A minibinder against a Nitrospirota transcriptional repressor

The starting design was a 75-residue minibinder that lay edge to edge with a strand of its target, a transcriptional repressor from unclassified Nitrospirota (possibly just one domain of it). All structures and outcomes described here were computed, and none was measured.

Target sequence: MLINMKSISKMLKAKDLSVTAQRAAVMEFLHGNTDHPCMDTIYAGVRKRFPYISRATVYNTVRTLTRAGMLQEVLVQQDKTRVDPNVTRHHHFKCVRCGRIEDVPYGILTAAHVGRHAKGYHVEEVHVVMEGRCKRCR

Starting design: GPVRGVITIDGNVVRLVLVRGENKITIDVRLEKDATPAQIQHWKRILELLAKRVRGAKTLEEMFAQVVRFFDSLN

Computed backbone of the complex, before any changes:
Amino acid sequence: MLINMKSISKMLKAKDLSVTAQRAAVMEFLHGNTDHPCMDTIYAGVRKRFPYISRATVYNTVRTLTRAGMLQEVLVQQDKTRVDPNVTRHHHFKCVRCGRIEDVPYGILTAAHVGRHAKGYHVEEVHVVMEGRCKRCR
Amino acid sequence: GPVRGVITIDGNVVRLVLVRGENKITIDVRLEKDATPAQIQHWKRILELLAKRVRGAKTLEEMFAQVVRFFDSLN
């Protein structure tokens, strides 16, 4: 799905963030991205439109957007932090061979589903990470 | 060998790690911020029962299916 500048501007303003070219570029690159790119990949993509942008600027932009709740970080054990523009809750799968991360629908096992059966104890969140070999790494 | 389960507690998060060979499932259950020790111990016991249910699973898909079925069976 394409995202336009008006939508990006509205999203940034809703989070009390000024609309800047670098913030818009990062959001545009990440919109609909399911590859969970690391920082270097984001930098390379943004650089196509902003050849003089520094790595530090991209990094700080991603951190700012993450703190505002517009992006989320996906932790990979000893590896680089990945970034996911889909901030809705997901479970994750990680391939132990190639490192690919895939989203697993949250609806399979939600906090509401789990908490409903826990004798009145409230569950705020459930998060599942599965690790194994993906189809390509069999 | 069978699926092995390890439970750890970090504040209001009760974590179960299920492992067989390269296959691993990590389940984090975050309780309310002011959860009591009794609530935490209750969830530890729930996750212990889950680990027992999953012991015989041989694939990652079977492990996860058993996790889903376990919480469905508490209905």
């Amino acid at each position: 799905m394409l995202i336009n500048m008006k939508s990006i501007s509205k999203m940034l303003k809703a989070k009390d963030l000024s609309v800047t070219a670098q913030r818009a570029a990062v959001m545009e690159f990440l919109h609909g991205n399911t590859d969970h790119p690391c920082m270097d990949t984001i930098y390379a993509g943004v650089r196509k439109r902003f050849p003089y942008i520094s790595r530090a600027t991209v990094y700080n932009t991603v951190r700012t957007l993450t703190r505002a709740g517009m992006l989320q970080e996906v932790l990979v054990q000893q590896d680089k932090t990945r970034v996911d523009p889909n901030v809705t809750r997901h479970h994750h799968f990680k391939c132990v061979r190639c490192g690919r991360i895939e989203d697993v629908p949250y609806g399979i096992l939600t906090a509401a589903h789990v908490g409903r059966h826990a004798k009145g104890y409230h569950v705020e969140e459930v998060h599942v990470v599965m690790e194994g070999r993906c189809k390509r790494c069999r | 060998g069978p699926v092995r389960g390890v439970i750890t507690i970090d504040g209001n998060v009760v974590r179960l790690v299920l492992v067989r060979g390269e296959n691993k499932i990590t389940i984090d259950v975050r309780l309310e911020k002011d959860a009591t020790p009794a609530q935490i111990q209750h969830w530890k016991r729930i996750l212990e029962l889950l680990a027992k249910r999953v012991r015989g699973a041989k694939t990652l898909e079977e492990m996860f299916a058993q996790v889903v079925r376990f919480f469905d069976s508490l209905n």

The binder's third strand, through Lys24, Thr26, Asp28 and Arg30, paired its backbone with the target strand running from Glu124 to Glu131. Its second helix set Leu60, Phe64, Val68 and Phe71 against a hydrophobic surface that included the target's Ile108, Leu109, Val114 and Met130, while its first helix reached the loop around Tyr121. Residues numbered above 75 always belong to the target.

1. The first variant, with phenylalanine in place of Leu47 and methionine in place of Phe64, ranked better than the start. Position 47, in the first helix, made no lasting target contact either way. In the second helix, Phe64 had rested only on the target's Met130, whereas methionine also reached Ile108, Leu109 and Val128. A flexible chain plausibly fitted this surface better than a rigid ring, though neither replacement was tested alone. Both were carried into the working design.

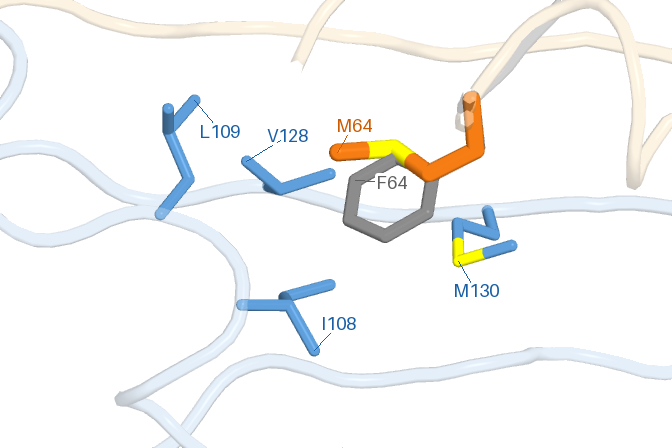
Methionine in place of Phe64 beside Ile108, Leu109, Val128 and Met130, with the old side chain gray, the new one orange and target residues blue. Dashes in these pictures mark polar contacts in a single prediction; some don't hold up in repeat predictions, and the text doesn't count them.

2. Aspartate in place of Ile25 was predicted to diminish binding. This third-strand isoleucine only grazed the target's Val128, Val129 and Met130, and aspartate did no more. The contacts explained little, but a charge beside hydrophobic residues may have been costly, and aspartate is a poor strand former.

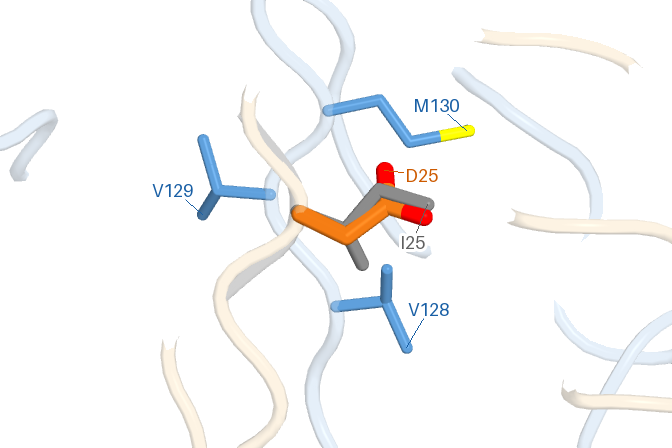
Aspartate in place of Ile25, with the target's Val128, Val129 and Met130.

3. Tyrosine in place of Arg30 left the ranking about where it was, and arginine stayed. The salt bridge to the target's Glu125 disappeared, but tyrosine still lay against that residue and kept the backbone hydrogen bonds to Glu124 and Glu125. The strand pairing apparently mattered more than the charge.

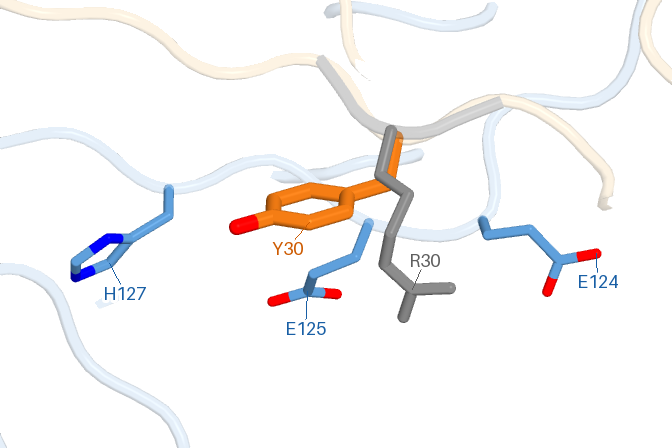
Tyrosine in place of Arg30, with the target's Glu124, Glu125 and His127.

4. With lysine in place of Arg30, the variant was about as likely to bind, by the model, and was not adopted. Although positively charged, lysine formed no salt bridge to the target's Glu125. It preserved the backbone pairing, which again seemed sufficient.

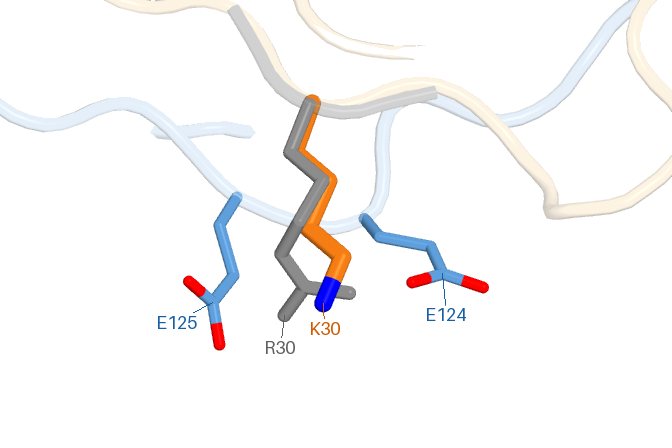
Lysine in place of Arg30, with the target's Glu124 and Glu125.

5. Alanine in place of Glu22, together with leucine in place of Met64, gave what was expected to be a weaker binder. In its loop, alanine lost the salt bridge to the target's Arg133 and merely brushed Val96. Leucine held on to Ile108 and Met130 but, being shorter and branched, missed Leu109 and Val128. Either loss could have been responsible.

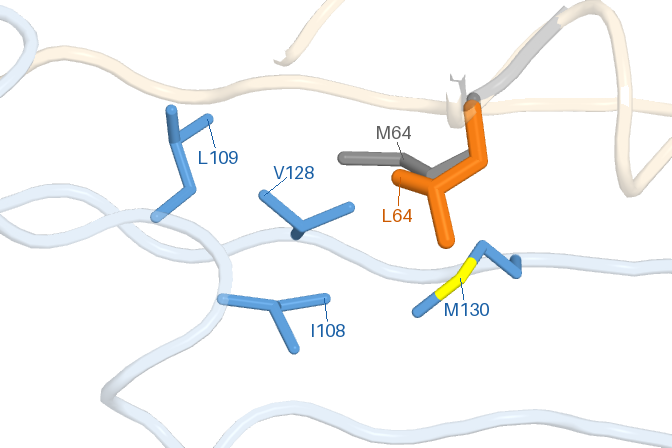
Leucine in place of Met64, with the target's Ile108, Leu109, Val128 and Met130.

6. Tryptophan in place of Glu22 had little predicted effect on binding, so glutamate remained. The ring leaned on the target's Val96 and Arg133 without a salt bridge, and the binder's Met64 slipped off Leu109. The bridge therefore looked dispensable, at least when a large side chain covered the same spot.

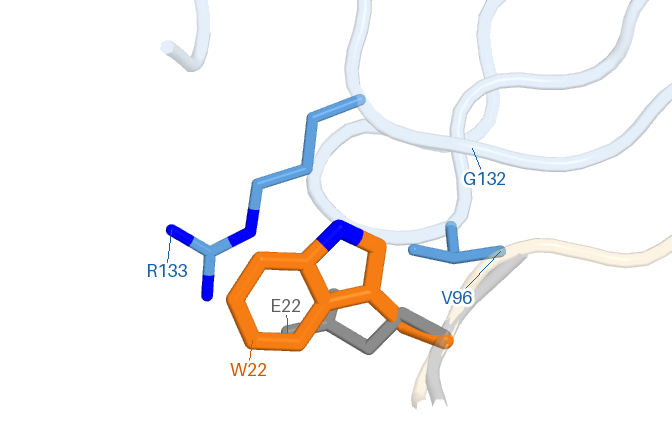
Tryptophan in place of Glu22, with the target's Val96, Gly132 and Arg133.

7. A variant with proline in place of Glu22 and histidine in place of Ile27 ranked far worse. Proline gave up the Arg133 bridge and hardly reached Val96. In the third strand, histidine kept isoleucine's contact with the target's Val128 and added Leu109, but that put a polar ring among hydrophobic side chains. Burying it was a likely cost, although proline could also have strained the loop.

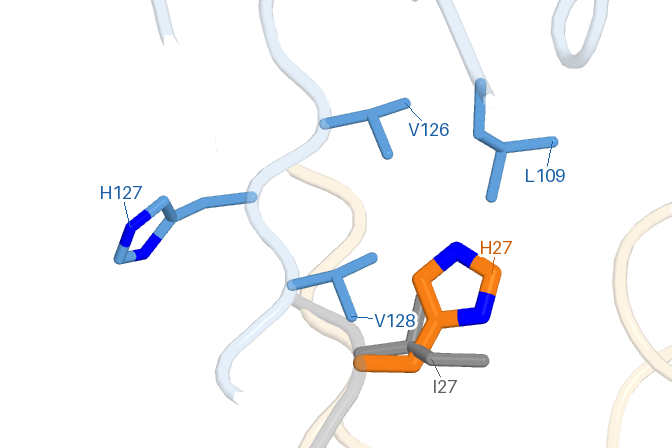
Histidine in place of Ile27, with the target's Leu109, Val126, His127 and Val128.

8. Tyrosine in place of Arg15 and serine in place of Asp28 ranked about level with the working design, which was retained. In the second strand, arginine had only skimmed the target's Gln77, and tyrosine found no regular partner. Serine maintained the strand pairing with His127 and added a hydrogen bond to its backbone, with no evident benefit.

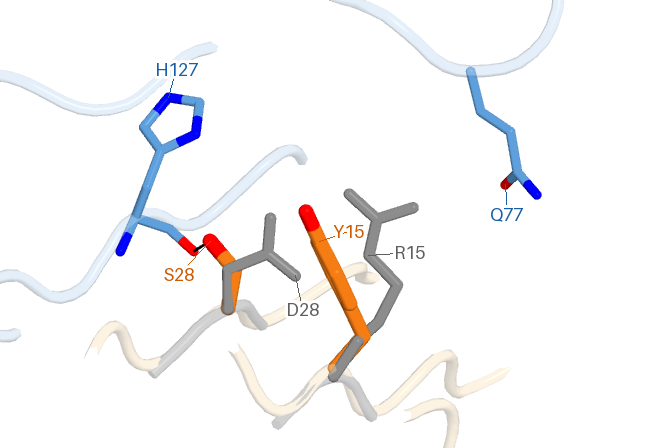
Serine in place of Asp28 and tyrosine in place of Arg15, with the target's Gln77 and His127.

9. Valine in place of both Ile25 and Leu60 was expected to make neither a stronger nor a weaker binder, and was set aside. Val25 stayed at the fringe of the interface, while Val60 kept the target's Met130 but lost Phe93. Modest trimming seemed tolerable when both positions remained hydrophobic.

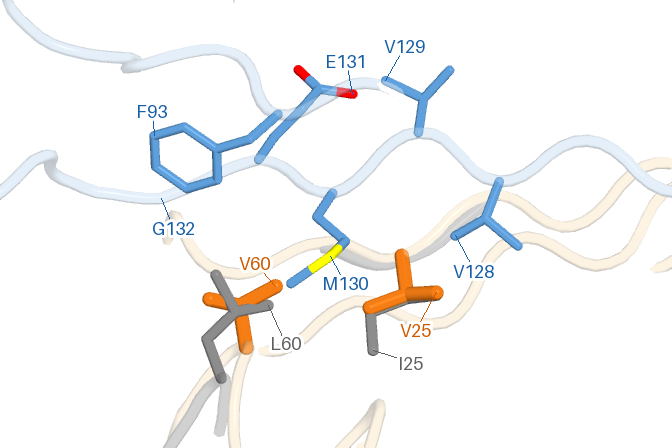
Valine in place of Leu60 and Ile25, with the target's Phe93 and Val128 through Gly132.

10. Tryptophan in place of Ile27, combined with lysine in place of Asp28, was predicted to diminish binding sharply. Lysine preserved the backbone pairing with the target's His127. Tryptophan touched Leu109 and Val126 as well as Val128, but the binder's Met64 lost Ile108 and Val128, and its Phe71 lost Leu109. The bulky ring probably crowded the second helix away, though lysine could not be ruled out.

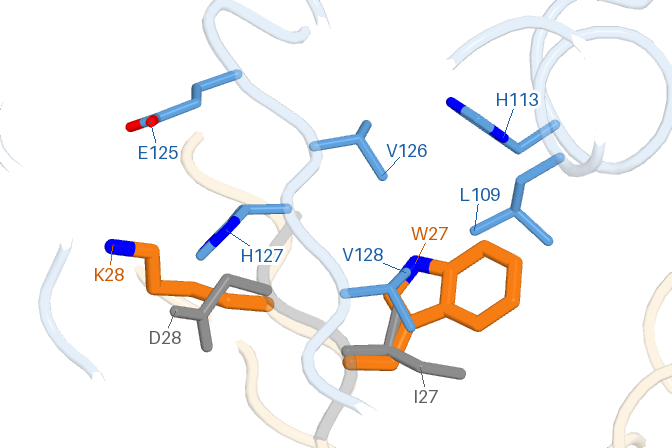
Tryptophan in place of Ile27 and lysine in place of Asp28, with the target's Leu109, His113 and Glu125 through Val128.

11. Arginine in place of Asn23 and tryptophan in place of Phe71 made the design less likely to bind, by the model. Position 23, in the third strand, was peripheral in both forms. Phe71 had nestled against the target's Leu109, Val114 and His117, with its backbone hydrogen-bonded to His117. Tryptophan kept Leu109 and reached Val126 but lost the rest, suggesting that the larger ring fitted poorly.

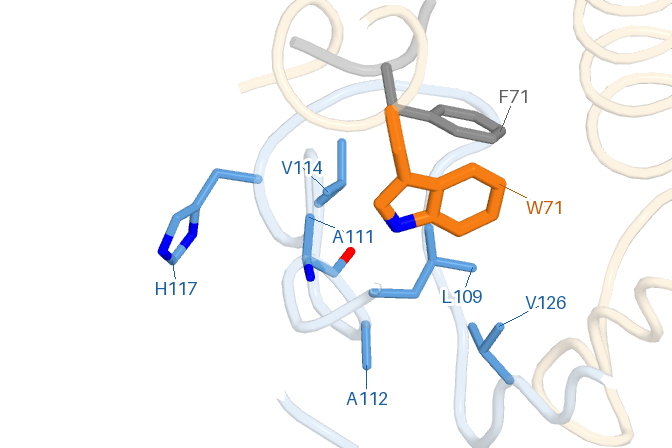
Tryptophan in place of Phe71, with the target's Leu109, Ala111, Ala112, Val114, His117 and Val126.

12. The ranking hardly moved with isoleucine in place of Gln39, and glutamine was kept. Both side chains lay against the target's Tyr121 from the first helix, so added hydrophobicity seemed to offer little. A new salt bridge between the binder's Arg30 and the target's Glu124 brought no clear gain.

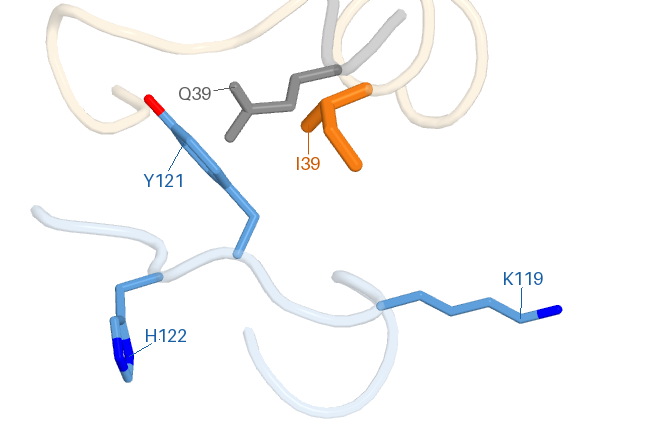
Isoleucine in place of Gln39, with the target's Lys119, Tyr121 and His122.

13. Histidine in place of Phe71 was expected to make a much weaker binder. It still met the target's Leu109 and Val114 and added His113, but lost both the contact and the hydrogen bond with His117. The binder's Met64 also left Leu109, and its Leu74 left His117. As a lone replacement, it showed how sensitive this position was, presumably because a smaller, polar ring suited the hydrophobic site badly.

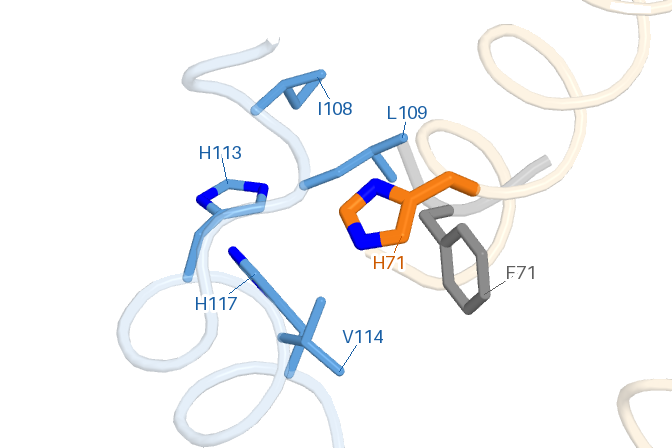
Histidine in place of Phe71, with the target's Ile108, Leu109, His113, Val114 and His117.

14. Methionine in place of Trp43 was predicted to boost binding. From the first helix, tryptophan had covered the target's Val114, Ala118 and Val123. Methionine kept Val114 and traded the others for Tyr121, to which its backbone also hydrogen-bonded. Nearby, the binder's Leu31 gained Tyr121, Gln39 bonded to the backbone of Gly120, and Phe71 reached His113. The slimmer side chain apparently let the target's loop settle closer, and this variant became the working design.

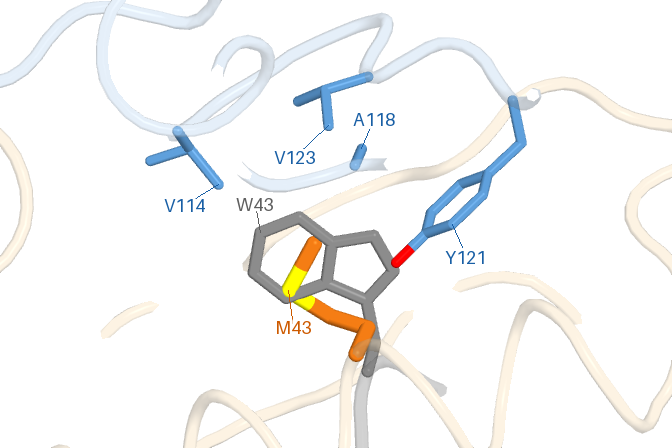
Methionine in place of Trp43, with the target's Val114, Ala118, Tyr121 and Val123.

15. Tyrosine in place of Arg30, now alongside Met43, ranked about the same as the working design. As before, the salt bridge to the target's Glu125 went while the backbone pairing held. Arginine was retained.

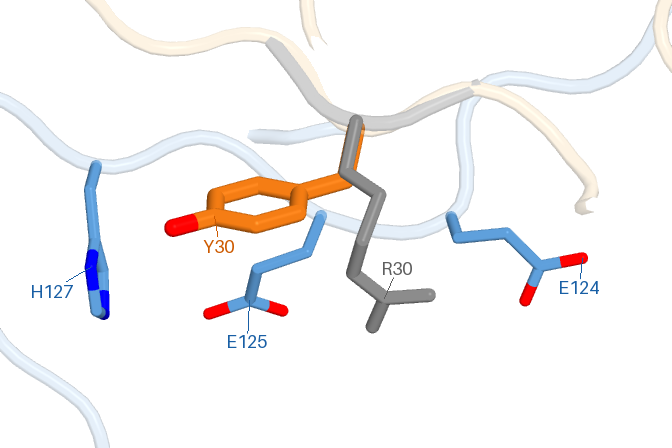
Tyrosine in place of Arg30, with the target's Glu124, Glu125 and His127.

16. Tryptophan in place of Glu32 and methionine in place of Leu74 left predicted binding essentially unchanged, and neither was kept. Both sat in loops. Tryptophan retained the backbone pairing and contact with the target's His122, but lost Tyr121 and glutamate's extra hydrogen bond to the His122 backbone. Methionine reached Arg116, where leucine had only grazed His117. These changes may have been minor, or may have cancelled.

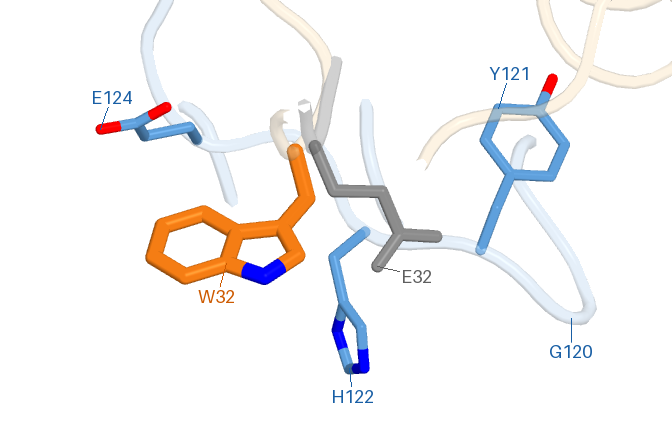
Tryptophan in place of Glu32, with the target's Gly120, Tyr121, His122 and Glu124.

The best design overall was variant 14, carrying Met43, Phe47 and Met64. It ranked far better than the start, and its interface was predicted with confidence.

Final design: GPVRGVITIDGNVVRLVLVRGENKITIDVRLEKDATPAQIQHMKRIFELLAKRVRGAKTLEEMMAQVVRFFDSLN

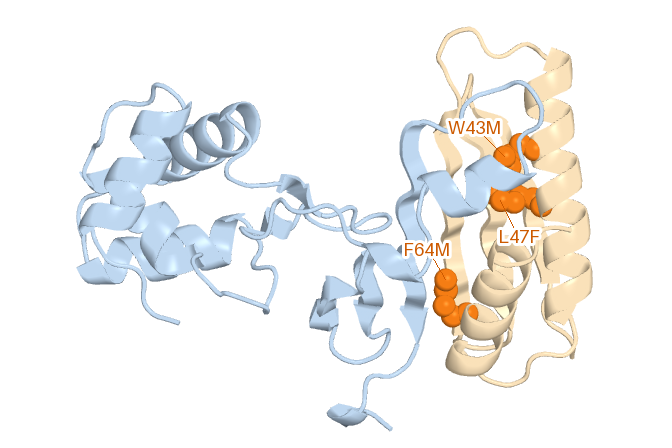
The final complex, with the target pale blue, the binder pale orange and side chains that differ from the start as orange spheres.

Against this target, the predictions favored a binder strand paired with Glu124 through Glu131, flanked by closely fitting hydrophobic side chains. On the binder, that meant phenylalanine at 71 against Leu109, Val114 and His117, and flexible methionine at 43 beside Tyr121. Methionine at 64, spanning Ile108 to Met130, and isoleucine at 27, against Val128, also appeared well suited, though both were judged only through paired replacements. Small or medium hydrophobic residues served at 25 and 60, while 30 and 39 were permissive, and the salt bridges from 22 and 30 could be replaced. The predictions argued against aspartate at 25 and histidine at 71 and, less directly, against polar or oversized rings at 27 and tryptophan at 71.